# Designing a minibinder against an acyl-CoA thioesterase

The target is an acyl-CoA thioesterase from unclassified Chloroflexota, possibly a single domain of it.

Target sequence: MKLEALPRITASHLVKSIDLNHHGTLFAGRMAEWLVEAGFMTARQALNCTPDRLVCVRLHGMDFRKSVVGGETLVMEGRIAYVGRSSITVYVEAWPLRGENAVSTNGFVSFVHIMDERATPHGLEIEPPTEPEAKALWDLVVAERQRR

Starting binder sequence: MTLEEADALLAKAATDDELWKKIAEGAKIFLKEKGKELDFPAELVDLDSMPRESAIKFLSQLGPETAQKFADSIGAYLNS

Predicted starting complex, target first:
Amino acid sequence: MKLEALPRITASHLVKSIDLNHHGTLFAGRMAEWLVEAGFMTARQALNCTPDRLVCVRLHGMDFRKSVVGGETLVMEGRIAYVGRSSITVYVEAWPLRGENAVSTNGFVSFVHIMDERATPHGLEIEPPTEPEAKALWDLVVAERQRR
Amino acid sequence: MTLEEADALLAKAATDDELWKKIAEGAKIFLKEKGKELDFPAELVDLDSMPRESAIKFLSQLGPETAQKFADSIGAYLNS
């Protein structure tokens, strides 16, 4: 199966006053939580599995580019970046809805498929991508897996 | 330390390699050991996978309660 045939998930959040740090911007912990949620939804949809089958193991390669202010609508898009035998990694981009729609934060969220608390093959087999954008994400995940 | 002192320290770490190495080590310990007490999955965050500038921005944008816990932890770590 080709990587581009897998679903992408979009989510939106209103940035409220309770979400702001002492600088008046969206606090990093809330952003991290939302990245993991978008990653989880994307991985579940791709594997078509129940929520108890996936464990988040790592939030990595995060790039906090621009701060997000209160009152903005933050949009997130998750897409599958890498598929291993028992693992799956989602690339998530987040941006505030404005004229430019420039990415404010992006990162990778990695999950392991489990049964009875053991890593278990999920059965999804994906050809390594050749399309430049997808290949770049795949290669980044492979490189980070080798550094672990 | 105060939040203002922690902010100044993080700003200095952007250009001070020795300071950044110490802060990064203390921050990894904080996220790993205290992460389950925080309002997000801090123990899952791989700080080493982030560029320095991004890691500093992440640490400077923690929520109010978490920011003070970080400031106290890093202050103690740097004085040990």

All structures and binding effects described here are computed, not measured.

## 1. D39E/D46S

The D39E/D46S candidate is expected to be a weaker binder than the starting design. Both mutations lie in the binder's loop after helix 2. E39 rests against target F27 just as D39 does. S46 keeps the backbone hydrogen bond to target L59 and the contact with H60, but gives up the packing and salt bridge with R58. The missing charge pair is the likelier cause, though the mutations are not separated here.

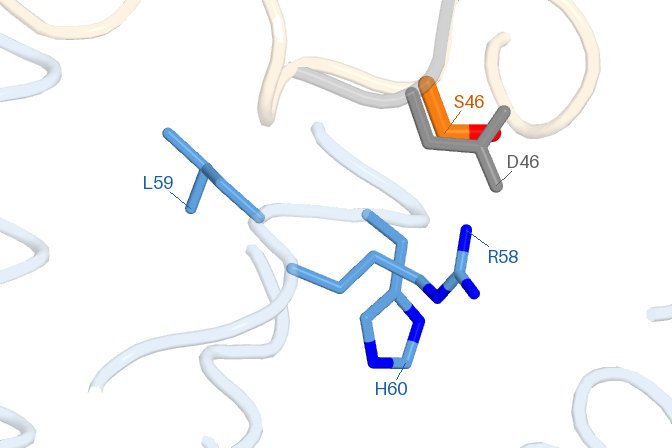
Binder mutation D46S beside target R58, L59 and H60, with the old side chain in gray, the new one in orange and target residues in blue. In every panel, a dashed line is a polar contact in that particular model; the description keeps to bonds found in a majority of the models.

## 2. D39Q/F58W

With D39Q/F58W, the candidate scores level with the starting design, which stays in place. Q39 leaves target F27 and only grazes E33. In binder helix 3, W58 covers the same nonpolar patch as F58, target A28, M62 and F64, and adds a hydrogen bond to the A28 backbone. Meanwhile binder V45 loses target M62, and binder M50 loses F64. A larger aromatic ring seems to fit, perhaps at its neighbours' expense.

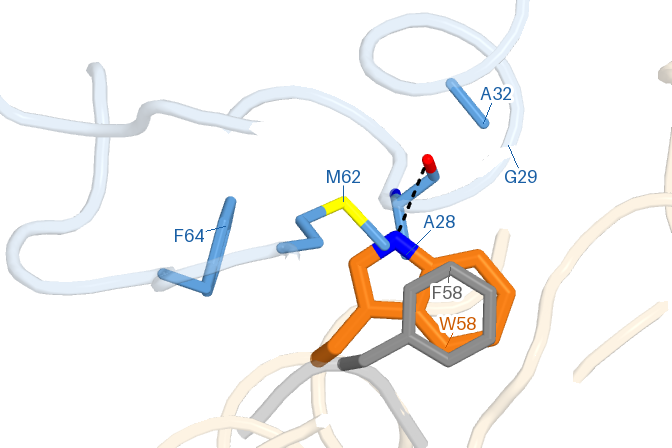
F58W with target A28, G29, A32, M62 and F64.

## 3. L44N/L62F

L44N/L62F leaves predicted binding essentially unchanged and is not kept. In the binder's loop, N44 retains the backbone hydrogen bond to target L59 and the packing on V57, while trading its packing on C56 for a hydrogen bond to that residue's backbone. This suggests that position 44 need not be hydrophobic if its backbone pairing survives. Binder F62, like the leucine it replaces, only skims target N21, H22, F27 and A28.

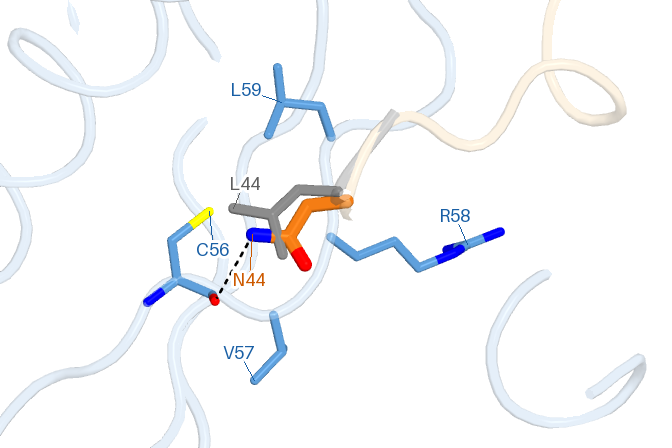
L44N with target C56, V57, R58 and L59.

## 4. S49Y/K57L

S49Y/K57L scores far below the starting design. Binder S49, in the loop, normally sits against target H60 and hydrogen bonds to the G61 backbone, while K57 in helix 3 lies on target F64. The candidate cannot be placed reliably on the target, so its contacts are unknown. Tyrosine may be too bulky for the serine's place, but either mutation could be responsible.

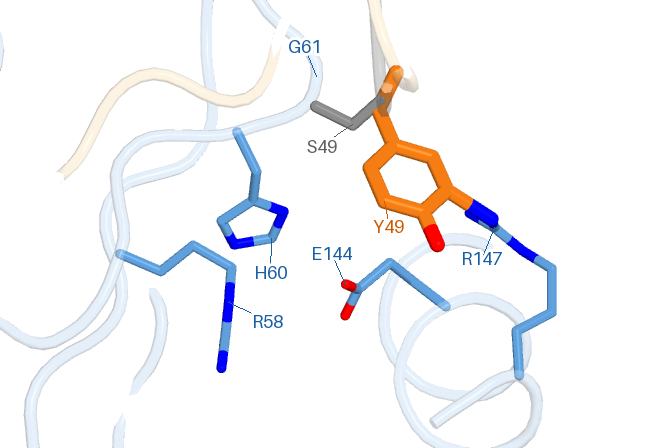
S49Y with target R58, H60, G61, E144 and R147.

## 5. S49R

S49R alone is expected to make a much weaker binder than the starting design. Again no dependable binding mode emerges, and this time binder position 49 is the only change. A short hydroxyl side chain probably suits the close approach to target H60 and G61. Arginine needs far more room and would also bring positive charge toward target R58.

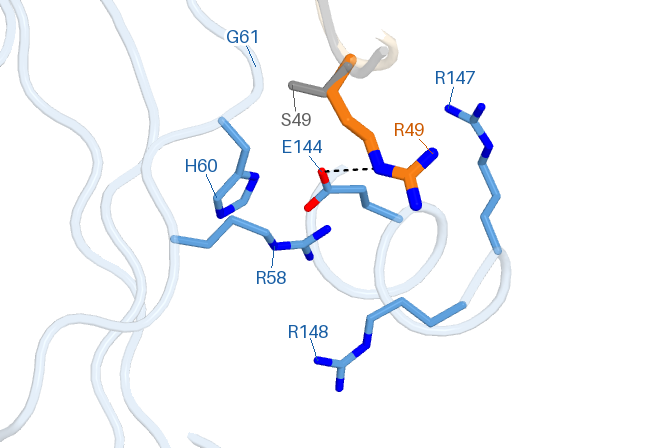
S49R with target R58, H60, G61, E144, R147 and R148.

## 6. P41V/F58V

The P41V/F58V candidate scores below the starting design. Binder V41 keeps the proline's contact with target helix residue E33 and adds A32. V58 still touches target A28 and F64 but no longer reaches M62. Binder F40 also comes off target G29, and binder M50 off F64. Valine plausibly underfills the nonpolar patch, although removing a proline may unsettle the loop too.

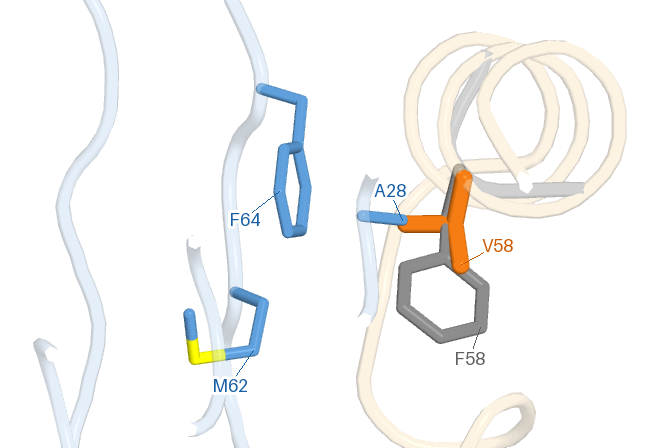
F58V with target A28, M62 and F64.

## 7. E37D/Q61G

E37D/Q61G is expected to be a stronger binder than the starting design and becomes the best design so far. Binder position 37, in helix 2, has no lasting target contact with either side chain. In helix 3, G61 gives up the glutamine's hydrogen bond to target S67 but keeps its backbone bonds to N21 and A28. Binder K57 now hydrogen bonds to the backbone of target F64 and R65, and binder S54 packs against target D63. Removing the glutamine side chain may let the helix settle better, though E37D could also contribute.

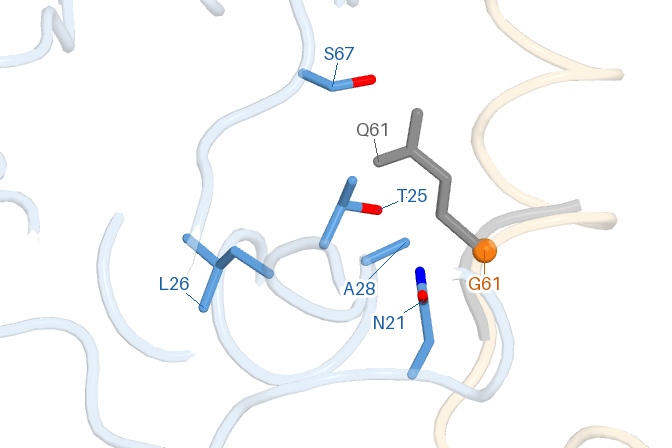
Q61G with target N21, T25, L26, A28 and S67.

## 8. F58Q

On its own, F58Q scores far below the best design so far. The binder loses the ring that covers target A28, M62 and F64, and its position on the target becomes uncertain. A flexible polar amide is probably a poor substitute for a broad nonpolar face, since burying it sheds water without an obvious partner to compensate.

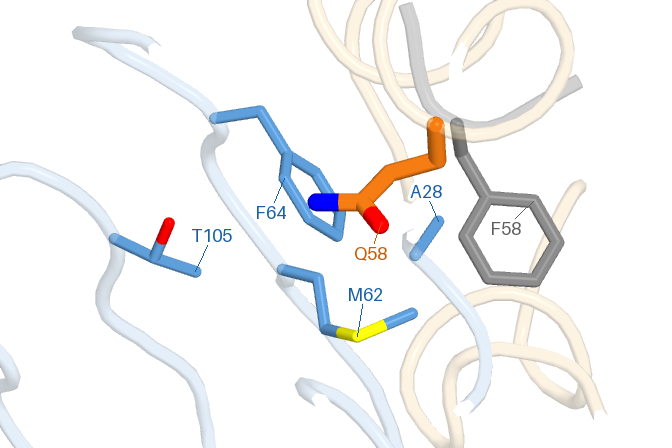
F58Q, laid onto the earlier design's pose, with target A28, M62, F64 and T105.

## 9. M50I/S54K

A much weaker binder is expected from M50I/S54K than from the best design so far. In the binder's loop, M50 spans target M62 and F64, whereas the shorter, branched I50 reaches only M62. In helix 3, K54 forms a salt bridge with target D63 but loses the serine's hydrogen bonds to D63 and the F64 backbone, along with its packing on F64. Both positions thus let go of target F64, and the new charge pair apparently cannot make up for it.

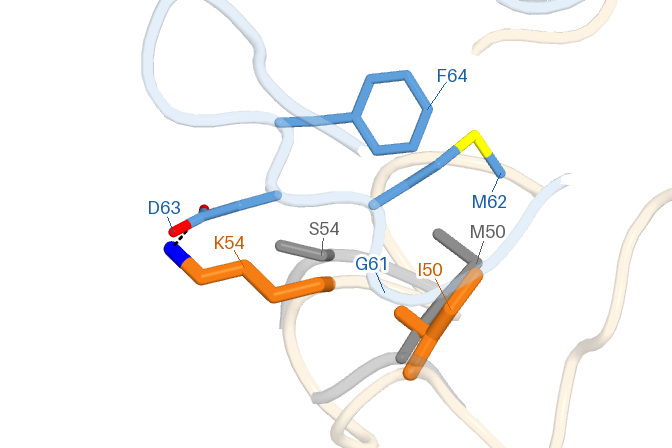
S54K and M50I with target G61, M62, D63 and F64.

## 10. F58V/L62V

F58V/L62V falls far below the best design so far in score, and the model finds no reliable arrangement of the complex. Binder L62 only brushes target N21, H22 and F27, so suspicion falls mainly on the loss of the F58 ring from target A28, M62 and F64. The drop is larger than in candidate 6, which also carries F58V, but both the accompanying mutation and the parent design differ.

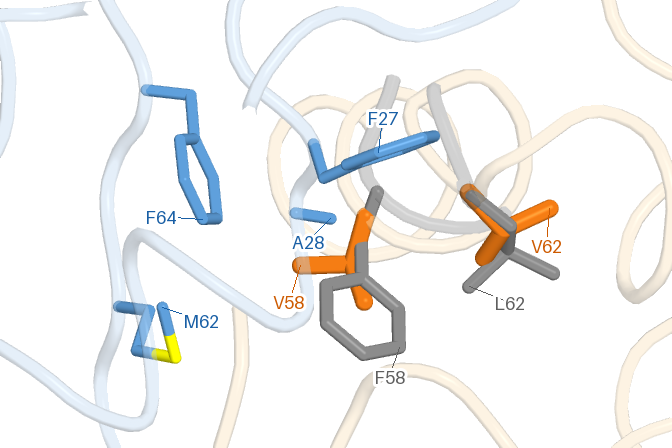
F58V and L62V with target F27, A28, M62 and F64.

## 11. D7N/K57G

D7N/K57G is expected to be a weaker binder than the best design so far. In binder helix 1, N7 loses the aspartate's hydrogen bond to target H22. G57 loses the lysine's packing on target F64 and its hydrogen bonds to the backbone of F64 and R65, and glycine may also loosen helix 3. Binder L3 and S60 release target H22 and H23 respectively. A new salt bridge from binder D46 to target R147 does not appear to offset these losses.

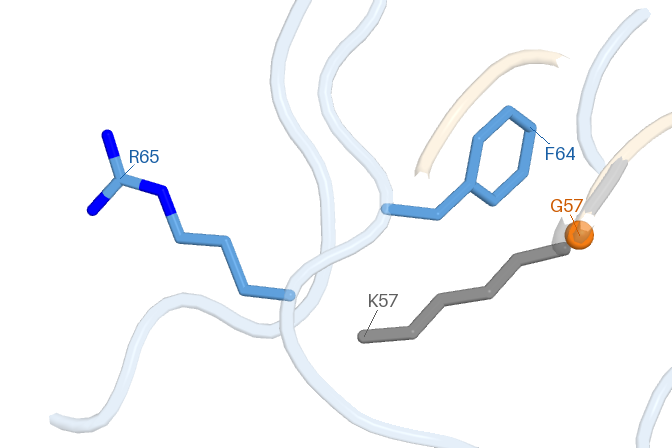
K57G with target F64 and R65.

## 12. V45I/S49L

The V45I/S49L candidate scores far below the best design so far, with no trustworthy placement on the target. Binder V45 normally touches target M62, and isoleucine is a modest enlargement. Leucine at binder position 49 adds bulk beside target H60 and cannot make the serine's side-chain hydrogen bond. Aromatic, charged and aliphatic replacements for S49 now all accompany large drops, suggesting a need for something small and polar, although only arginine is tested alone.

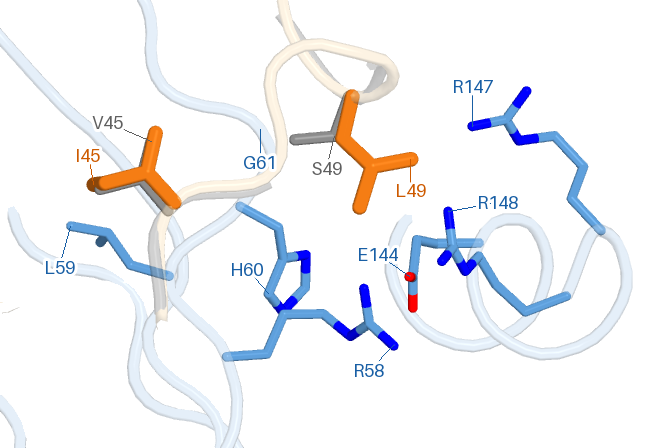
S49L and V45I with target R58, L59, H60, G61, E144, R147 and R148.

## 13. G63S

G63S scores above the best design so far and is carried forward. In the binder's short loop between helices 3 and 4, G63 hardly meets target F27, whereas S63 packs against it. Neighbouring binder P64 also gains contact with target N21. The small side chain probably supplies surface for the ring to rest on, and it may make the loop less flexible.

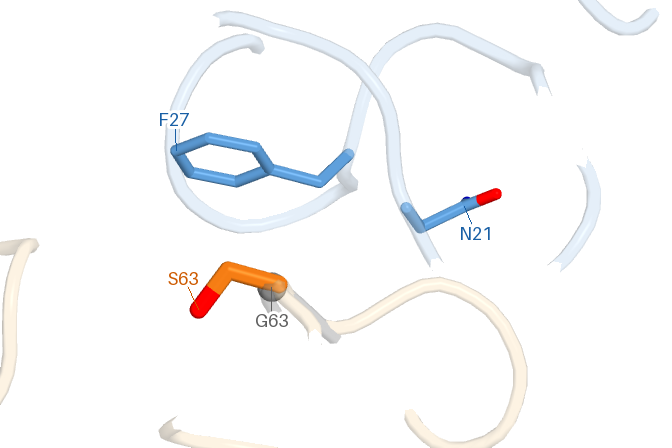
G63S with target N21 and F27.

## 14. A11E/P51S

With A11E/P51S, the candidate is expected to be a stronger binder than the best design so far, and replaces it. Binder position 11, in helix 1, makes no persistent target contact before or after. Just ahead of helix 3, S51 loses the proline's faint touch on target M62. The only gain is elsewhere, where binder P64 now packs against target F27. The mutated residues' own contacts do not explain the improvement.

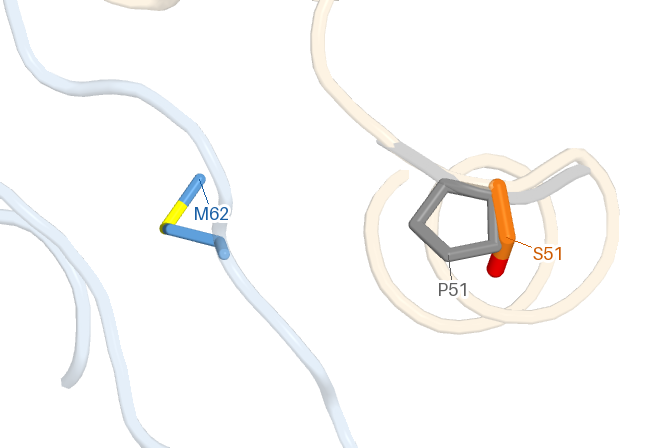
P51S with target M62.

## 15. S54Y

S54Y by itself is expected to give a much weaker binder than the best design so far. The tyrosine lies against target D63 and F64 but loses the serine's hydrogen bonds to D63 and the F64 backbone. Binder P64 also slips off target F27. As with lysine in candidate 9, a large side chain seems unable to replace the short-range bonding of a small hydroxyl.

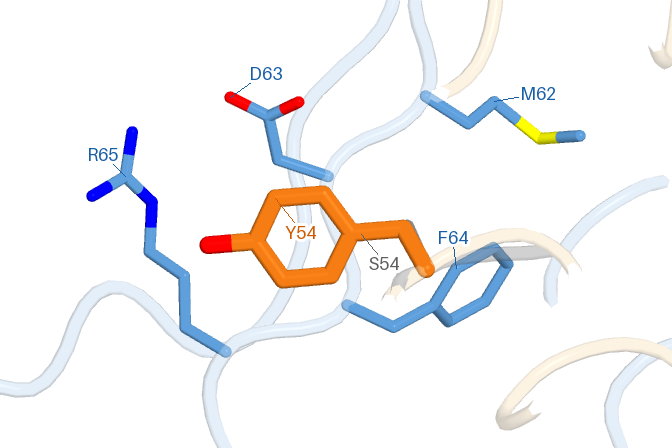
S54Y with target M62, D63, F64 and R65.

## 16. D46E/K57Q

D46E/K57Q scores below the best design so far. Binder E46 retains the aspartate's contacts with target R58, L59 and H60 and adds a salt bridge to R148, but its longer reach brings it near the like charge of target E144. Binder Q57 still lies on target F64 yet no longer hydrogen bonds to its backbone. Repulsion, the missing bond or both may outweigh the added salt bridge.

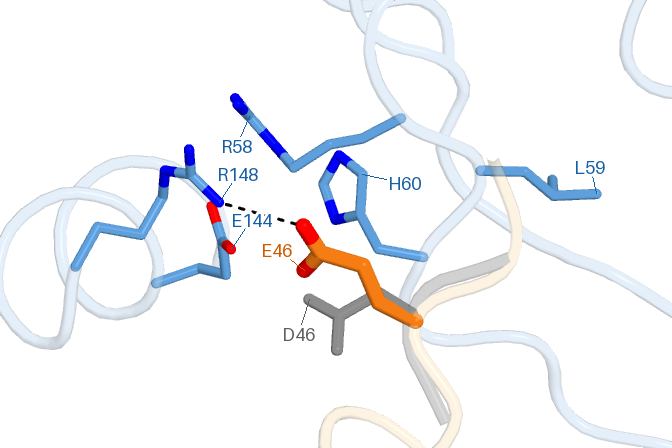
D46E with target R58, L59, H60, E144 and R148.

## 17. D46S

The single mutation D46S is expected to yield a weaker binder than the best design so far. Binder S46 still packs on target R58 and H60 and keeps the backbone bond to L59, leaving the salt bridge to R58 as the only loss. This points to the negative charge itself as useful, consistent with candidate 1.

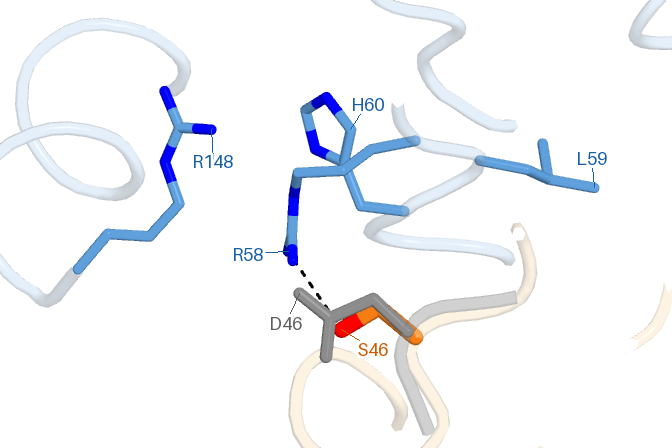
D46S with target R58, L59, H60 and R148.

## 18. L44P/F58R

L44P/F58R scores far below the best design so far, and no convincing complex is predicted. Proline restricts the backbone and lacks an amide hydrogen, so it could disrupt the pairing of binder position 44 with target L59. Arginine at binder position 58 would put a charge on the nonpolar patch of target A28, M62 and F64. Either could account for the drop.

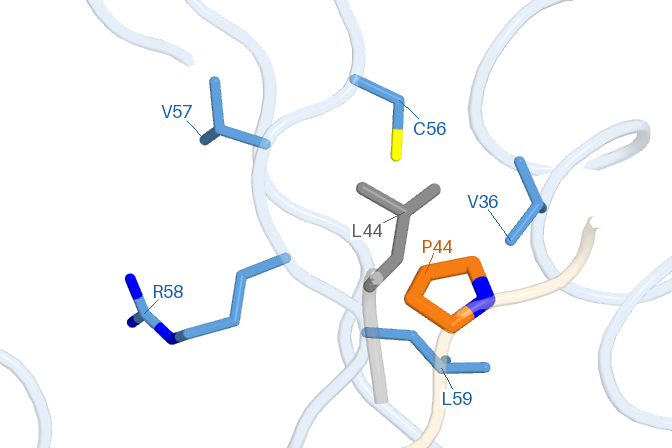
L44P, laid onto the earlier design's pose, with target V36, C56, V57, R58 and L59.

## Final design

The overall best is candidate 14, which carries A11E/E37D/P51S/Q61G/G63S. It is expected to be a much stronger binder than the starting design, and its interface is predicted with confidence.

Final binder sequence: MTLEEADALLEKAATDDELWKKIAEGAKIFLKEKGKDLDFPAELVDLDSMSRESAIKFLSGLSPETAQKFADSIGAYLNS

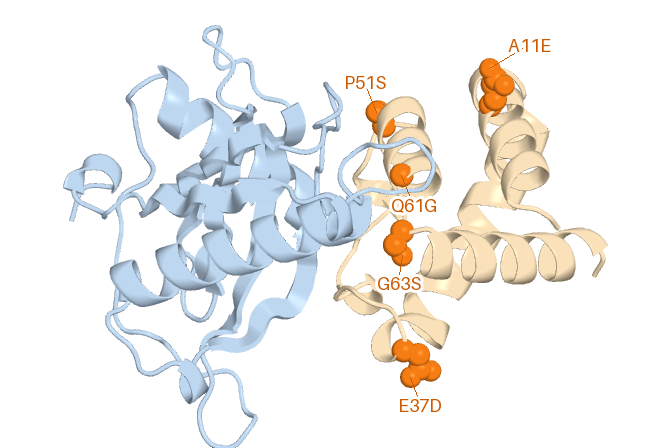
The whole final complex, with the target in pale blue, the binder in pale orange and side chains that differ from the start as orange spheres.

## What the predictions favor against this target

The predictions favor an aromatic ring at binder position 58 to cover target A28, M62 and F64, with V45 and M50 alongside. Tryptophan appears tolerated, while candidates with valine, glutamine or arginine there all score lower.

Along the target strand, they favor backbone pairing of binder positions 44 and 46 with target L59, and an aspartate at 46 to meet target R58. Position 44 seems to accept asparagine as well as leucine, but proline there is suspect, as is a longer acid at 46 that approaches target E144.

Serine is preferred at binder positions 49 and 54, where it bonds to the target loop from G61 to F64. Bulky replacements are best avoided even when they offer a salt bridge or more packing. Binder K57 against target F64 and D7 against target H22 look worth keeping, though neither is tested alone.

Finally, the predictions favor small residues near target N21, F27 and A28: glycine at binder position 61, bonding through its backbone, and serine at 63, which packs on target F27 together with binder P64. Of the retained mutations, only G63S has a predicted benefit shown in isolation.